# A nanobody interface with a Gnk2-homologous protein

The target is a Gnk2-homologous domain-containing protein from Linum trigynum: MAAAFIFSDGIFVAVVESGPNLTKVYHDCGLKQEISKEMRSLAIFSLGDAIDDAQPGHDPSCKVYVQGYLTVAASAYCFGSISPVDCKDCLHKSGNRLMYKLCPRSFGGQLEVGDCWVKYDTSRFCD

The starting nanobody is: QVQLVESGGGLVQAGGSLRLSCAASGIDFSKSAFGWYRQAPGKERELVAGILRKTNGTYYADSVKGRFTISRDNAKNTVYLQMNSLKPEDTAVYYCAARSFSNSNYEYWGQGTQVTVSS

Here is the predicted structure of the unmutated complex.
């Protein structure tokens, strides 16, 4: 947990920044575009499931969901040097960034930041 | 031993409502994700709705979005599927499915409950 000390009348402010390193290292959106609304909903759900199970330093959490002909695999991984709280924070923010900002229309994508990475793929199973 | 027991099925007229319940035992309920599947005669089983353990994320198939609501009650170890504005094409056996922590697929299944929507 981050600790913050704030003086009400400006004596000094000590802000202890404790949180994951979210500096982007790389991302990739894959080549296929125009994901359907249903497949995108399943991808978001699958990534949320992978994020729920991820722990720092453990093997990637990976979840697969199938709906008819639709298959989505999603993966989440936290590097082992961060706390469980920072892991969850990193993955939620990175998953949102991937799904809503970087690759909102793609059939697949991945994002690595300083402390974690996230991935989804609508054409493959977990590796 | 994990058990999932569905209830609340039955015969209902089109436009009506039903609430399905899935009582879970032998599983760490608060650490499990759940889903409702349905299967009509001669058709493949389909995921109708899903609910996660921590993020409270939900999924709905397009055919039921806006009409069905999945929810969970951790105090009662029960998952619900509220089904409104029912249509004859919703007629199927409905199954509760669960996935525990660390698994990538649903691994536990109930026996199913029949829902029949008459016109």
């Amino acid at each position: 947990m981050a600790a913050a000390f704030i003086f009400s009348d400006g004596i000094f402010v000590a802000v202890v920044e404790s949180g994951p390193n979210l500096t982007k290292v790389y991302h990739d959106c894959g080549l296929k575009q125009e994901i359907s609304k249903e497949m995108r909903s399943l991808a978001i759900f699958s990534l949320g499931d992978a994020i729920d199970d991820a722990q720092p330093g453990h093997d990637p959490s990976c979840k697969v969901y199938v709906q008819g002909y639709l298959t989505v695999a999603a993966s989440a991984y936290c590097f082992g040097s961060i706390s469980p709280v920072d892991c969850k924070d990193c993955l939620h923010k990175s998953g949102n960034r991937l799904m809503y900002k970087l690759c909102p229309r793609s059939f697949g994508g991945q994002l690595e930041v300083g402390d974690c990475w996230v991935k989804y793929d609508t054409s493959r199973f977990c590796d | 031993q994990v058990q999932l027991v569905e209830s609340g099925g039955g015969l209902v007229q089109a436009g009506g409502s039903l609430r399905l319940s899935c009582a879970a035992s032998g599983i760490d309920f608060s650490k499990s994700a759940f889903g409702w599947y349905r299967q009509a005669p001669g058709k493949e089983r389909e995921l109708v709705a899903g609910i996660l353990r921590k993020t409270n994320g939900t999924y709905y198939a397009d055919s039921v979005k806006g009409r069905f609501t999945i929810s969970r009650d951790n105090a009662k170890n029960t998952v619900y599927l509220q089904m409104n504005s029912l249509k004859p094409e919703d007629t199927a056996v409905y199954y509760c499915a669960a996935r525990s922590f660390s698994n990538s697929n649903y691994e536990y299944w109930g026996q199913g409950t029949q829902v029949t929507v008459s016109s």

The site combines a helical face, carrying target F45 and the acidic D49, D52 and D53, with a strand around target Y65. The binder's CDR2 loop meets the helical face, while CDR3 reaches both parts. Numbering is sequential along each chain, not by an antibody scheme.

All structures and binding effects here are computed predictions, and none is a laboratory measurement. Each design changes the parent sequence, meaning the best binder so far, and is compared with it.

## The CDR3 and CDR2 loops

Q: What do R99K, S104R and N105E in CDR3 do?

A: Predicted binding is improved, and this becomes the parent sequence. Binder R99 forms salt bridges with target D49 and D53 but sits near positive target K63. Lysine keeps the D49 bridge, avoids that like charge and hydrogen-bonds to target Y65. Binder positions 104 and 105, previously peripheral, also engage: R104 pairs backbones with target V64 and rests on target C126, while E105 lies against V64. Any of these changes may contribute.

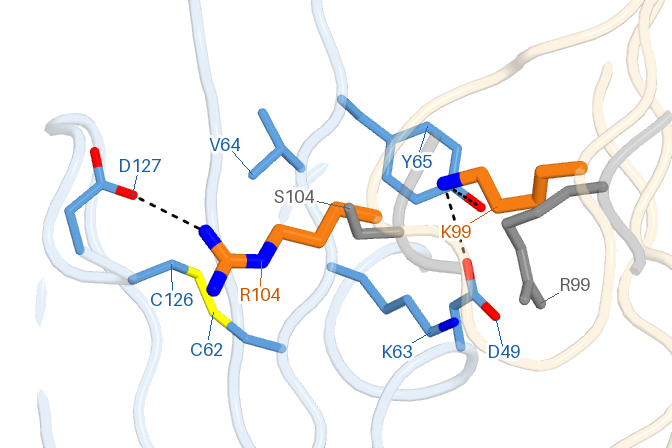
R99K and S104R near target D49, V64, Y65 and C126, with old side chains gray, new ones orange and target residues blue. The close-ups each come from a single predicted structure, whose polar contacts are dashed; some don't hold up in repeat predictions, and the text doesn't count them.

Q: How do I51W, L52I and R53K in CDR2 fare?

A: Predicted binding is far weaker, with no reliable bound arrangement. In the parent sequence, L52 lies on target F45, G48 and D49, and R53 pairs with target D53. Reshaping both, beside a bulky new tryptophan, may spoil the loop's fit.

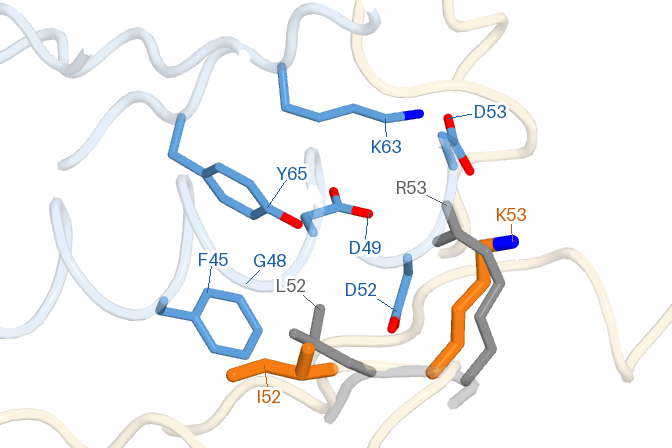
L52I and R53K, overlaid on the parent pose, near target F45, D49 and D53.

Q: What about R53S, G57Y and Y59F in the same loop?

A: The predicted effect is strongly negative, and the binder's placement becomes uncertain. Serine cannot form the salt bridge to target D53, and phenylalanine lacks the hydroxyl suited to bonding with target E38 and Q67. Either loss could matter, as could added bulk near target F45.

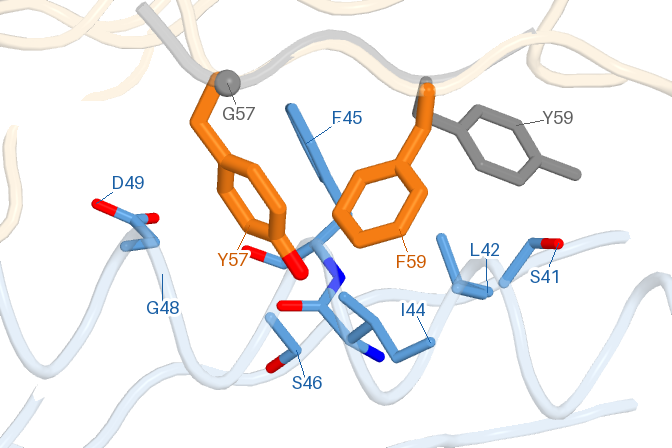
Y59F and G57Y, overlaid on the parent pose, near target S41, L42 and F45.

Q: What follows from T55S in CDR2 with Y106F and E107D in CDR3?

A: Predicted binding is stronger, and all three changes join the parent sequence. Binder T55 touches target H92 and makes a backbone hydrogen bond to target D52, whereas serine only grazes D52. Binder F106 retains the packing on target Y65, and position 107 has no lasting contact either way. Elsewhere, binder Y59 gains packing on target E38 and binder K54 loses a backbone bond. These contacts do not clearly explain the gain.

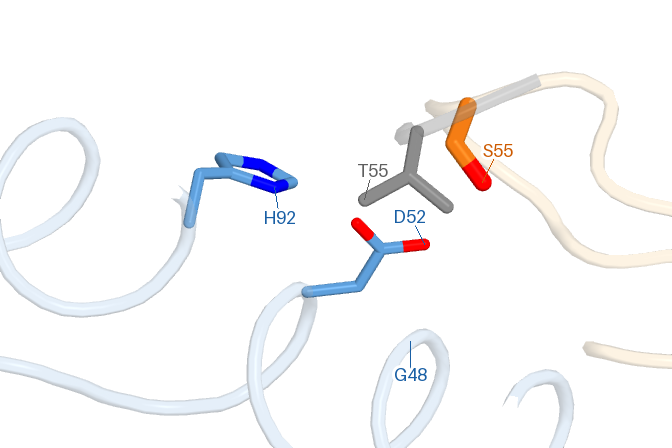
T55S beside target G48, D52 and H92.

## Around target F45 and Y65

Q: What happens with L52F and T58S in CDR2, plus R104S in CDR3?

A: Predicted binding is greatly reduced, and no dependable pose emerges. Phenylalanine may be too large for leucine's place against target G48, while serine offers little to rest on target C126. Binder T58 only brushes target F45 beforehand.

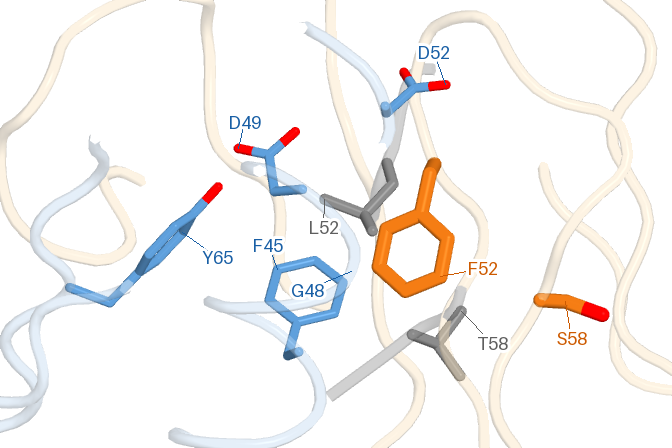
L52F and T58S near target F45, G48 and D49.

Q: How does a design with G57K, Y59K and F101T compare?

A: Its predicted binding is much weaker, with the pose unresolved. Binder Y59 covers target L42 and F45, and binder F101 lies against target D53. Removing both rings while placing charges by a hydrophobic patch plausibly costs packing.

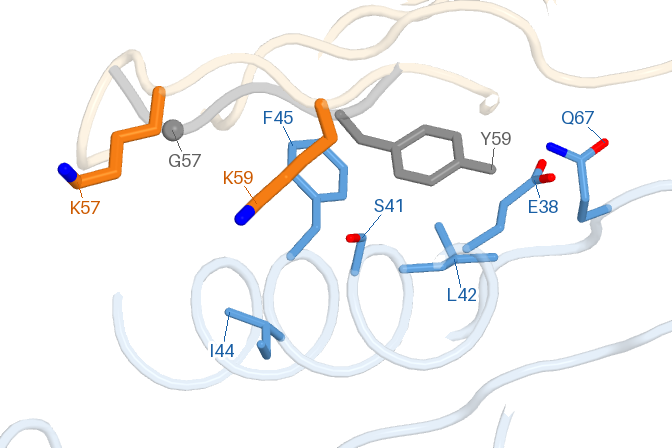
Y59K and G57K, overlaid on the parent pose, near target E38, L42 and F45.

Q: And G50M in CDR2 with F101H and F106M in CDR3?

A: The predicted effect is large and negative, leaving the new contacts unknown. Binder G50 sits near target F45, where methionine may not fit. Replacing the phenylalanines that meet target D53 and Y65 may add to the cost.

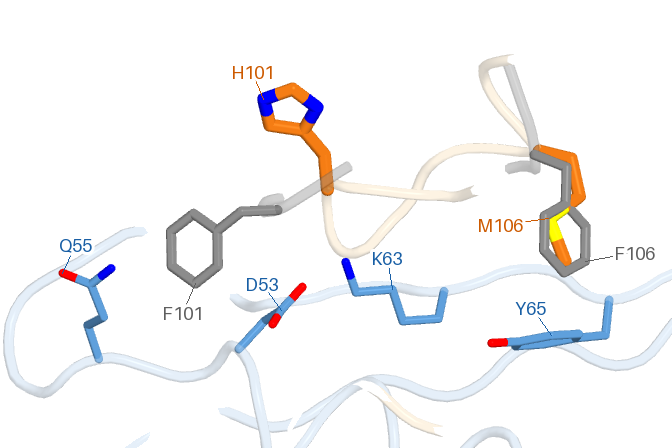
F101H and F106M, overlaid on the parent pose, near target D53 and Y65.

Q: What comes of T58L, K99M and E105D?

A: Predicted binding is sharply reduced, and the binder cannot be placed with confidence. Methionine resembles lysine in shape but lacks the charged tip that bonds to target D49, V64 and Y65. Aspartate may also be too short to keep binder E105's salt bridge with target R124.

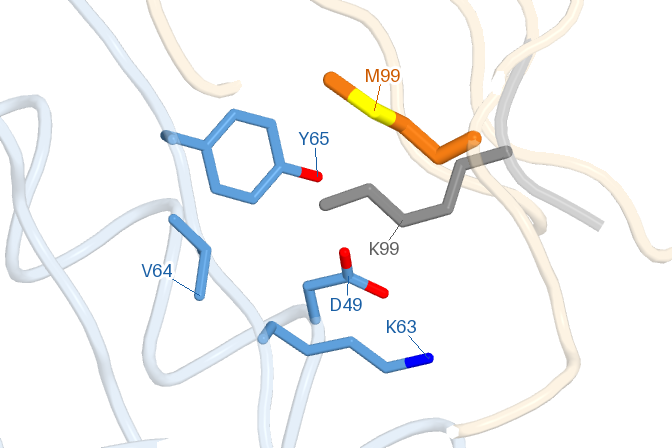
K99M, overlaid on the parent pose, near target D49, V64 and Y65.

## Along target V64 and C126

Q: What is the effect of K99R, S102K and R104D in CDR3?

A: Predicted binding is essentially unchanged, so the parent sequence stays. Binder R99 regains its bridge to target D53 and its proximity to target K63, but leaves target Y65. Binder K102 adds hydrogen bonds to target D53 and Q55. Binder D104 loses target C126 yet keeps the backbone pairing with target V64, which needs no side-chain atoms. Gains and losses may cancel.

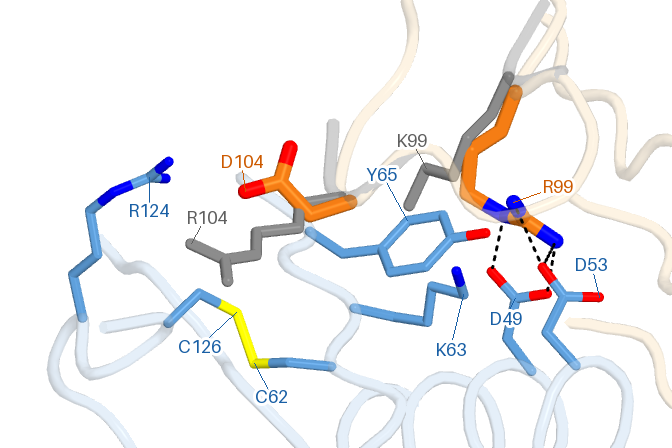
K99R and R104D near target D49, D53, K63 and C126.

Q: How do F101Y, R104S and E105P, also in CDR3, perform?

A: Predicted binding is far weaker. Binder Y101 has no steady hold on target D53, binder S104 loses the backbone bond to target V64, and binder P105 meets target V66 instead of V64 and R124. Proline restricts the backbone and may distort the loop, since binder K99 and N103 also lose hydrogen bonds.

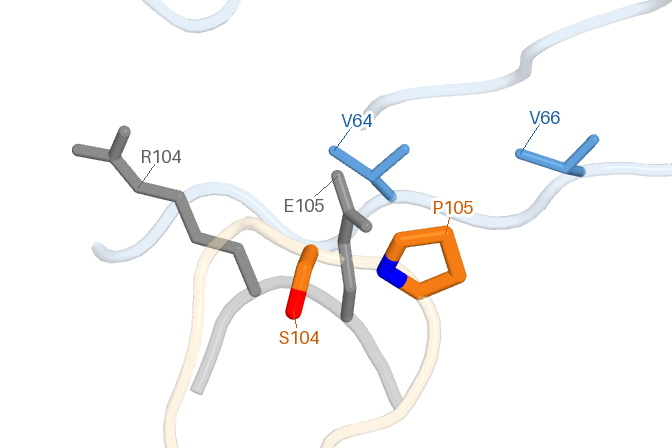
R104S and E105P near target V64 and V66, with the parent overlaid on the new pose.

Q: What do L52R, R104F and E105Q bring?

A: The predicted effect is strongly negative. Binder R52 keeps leucine's packing and adds bonds to target G48 and D52. Binder F104 retains target V64 but loses target C126, and neutral Q105 gives up the bridge to target R124. Those losses, or the cost of burying arginine, may outweigh the new bonds.

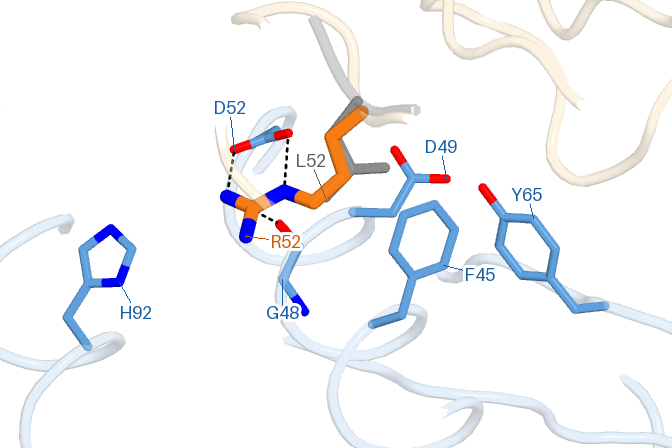
L52R beside target F45, G48, D49 and D52.

## The helical face from target E38 to D53

Q: Where do Y59Q, K99W and N103A lead?

A: Predicted binding is greatly reduced, without a trustworthy pose. Glutamine removes the ring over target L42 and F45, and tryptophan cannot pair with the charge of target D49. Binder N103 holds target K63 through a backbone bond, so alanine's role is harder to judge.

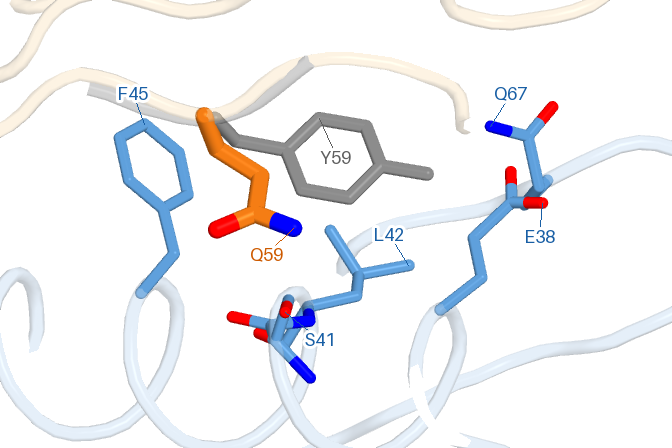
Y59Q, overlaid on the parent pose, near target E38, F45 and Q67.

Q: What results from Y59M, F101N and S102H?

A: Predicted binding is weaker. Binder M59 still covers target L42 and F45 but loses the hydrogen bonds to target E38 and Q67. Binder N101 hardly reaches target D53, although binder H102 now bonds to it and binder R53 gains a bridge to target D49. These additions may soften the loss.

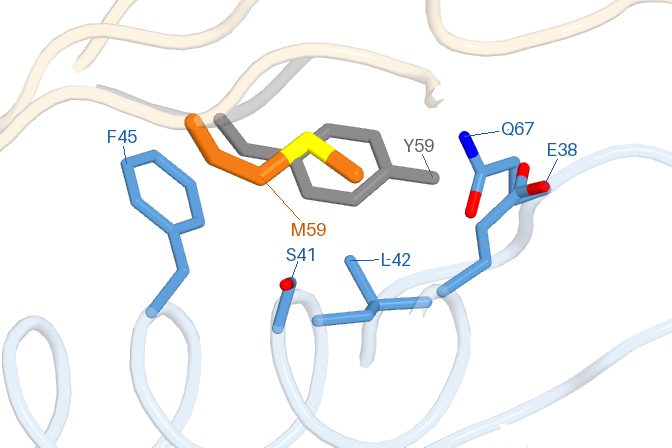
Y59M beside target E38, L42, F45 and Q67.

Q: How about L52K, K99P and R104S?

A: Predicted binding is much weaker, and the modelled complex is uncertain. Lysine puts a charge where leucine meets target F45, proline cannot bridge to target D49, and serine shortens the reach toward target C126. Their separate effects are unknown.

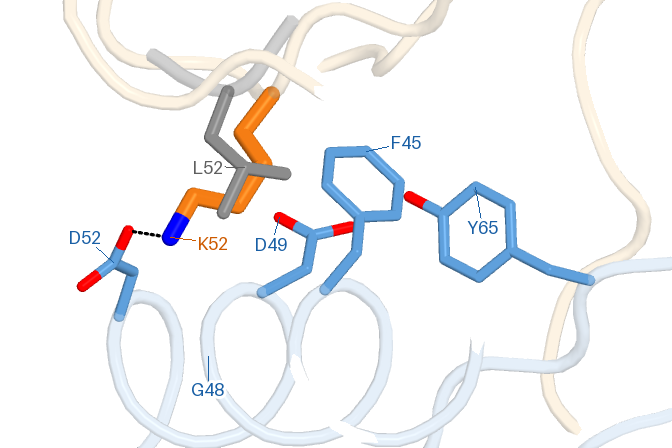
L52K beside target F45, G48 and D49.

Q: What do S55A, F101H and F106Y do together?

A: Predicted binding is sharply reduced. Binder A55 loses a faint contact with target D52, while binder H101 still rests on target D53. Binder Y106 and E105 lose their packing on target Y65 and V64, respectively. Tyrosine at 106 does meet Y65 in the starting design, so the contacts only partly explain this drop.

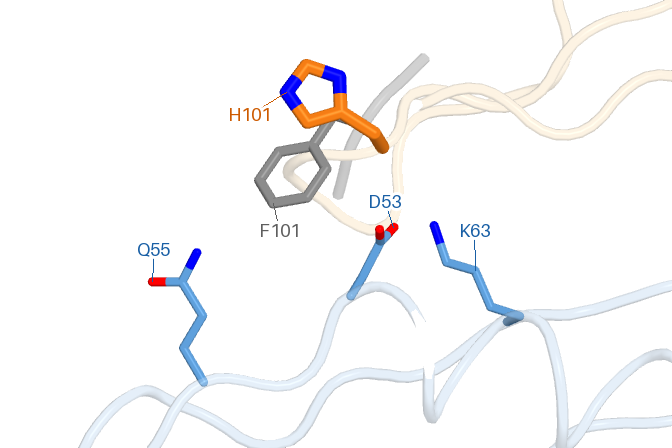
F101H beside target D53, Q55 and K63.

Q: How does the combination I51T, Y59M and F101T fare?

A: Its predicted binding is far weaker. Binder position 51 still just skims target F45, M59 again lacks tyrosine's hydrogen bonds, and T101 scarcely meets target D53. A new bond from binder framework residue E44 to target Y69 apparently does not compensate.

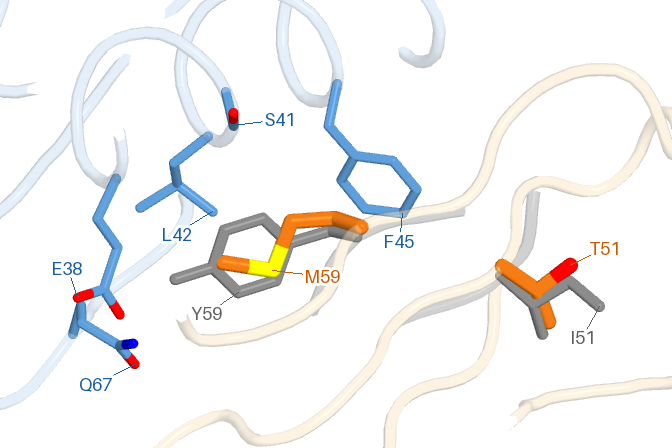
Y59M and I51T near target E38, L42, F45 and Q67.

## The whole interface

The best design carries T55S, R99K, S104R, N105E, Y106F and E107D. Its interface is confidently modelled, and its predicted binding is far stronger than the starting nanobody's.

Its sequence is: QVQLVESGGGLVQAGGSLRLSCAASGIDFSKSAFGWYRQAPGKERELVAGILRKSNGTYYADSVKGRFTISRDNAKNTVYLQMNSLKPEDTAVYYCAAKSFSNREFDYWGQGTQVTVSS

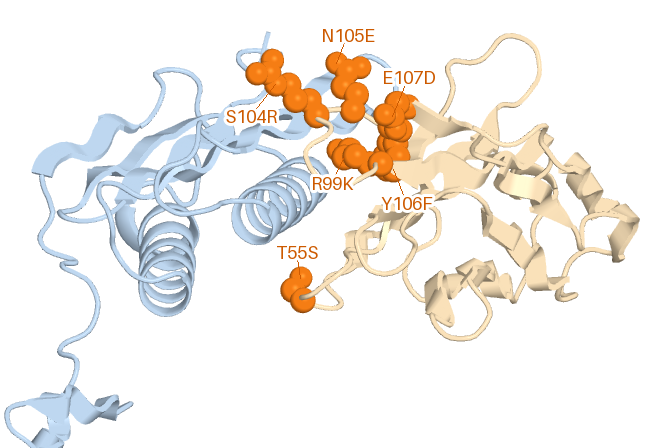
The final complex, with the target pale blue, the binder pale orange and side chains that differ from the start as orange spheres.

Because changes always come in groups, preferences at single positions are inferences. In CDR2, the predictions favor leucine at 52 against target F45 and G48, arginine at 53 opposite target D53, and tyrosine at 59, combining hydrophobic packing with hydrogen bonds to target E38 and Q67.

In CDR3, they favor a positive side chain at 99 for target D49, and phenylalanines at 101 and 106 against target D53 and Y65. They also favor backbone pairing between binder 104 and target V64, which arginine and aspartate both support, and glutamate at 105 near target R124.

Designs fare worse in prediction when they replace binder L52, Y59 or F101, remove the charge at 53, 99 or 105, or enlarge binder G50 or G57. Extra polar contacts do not reliably make up for losing these features.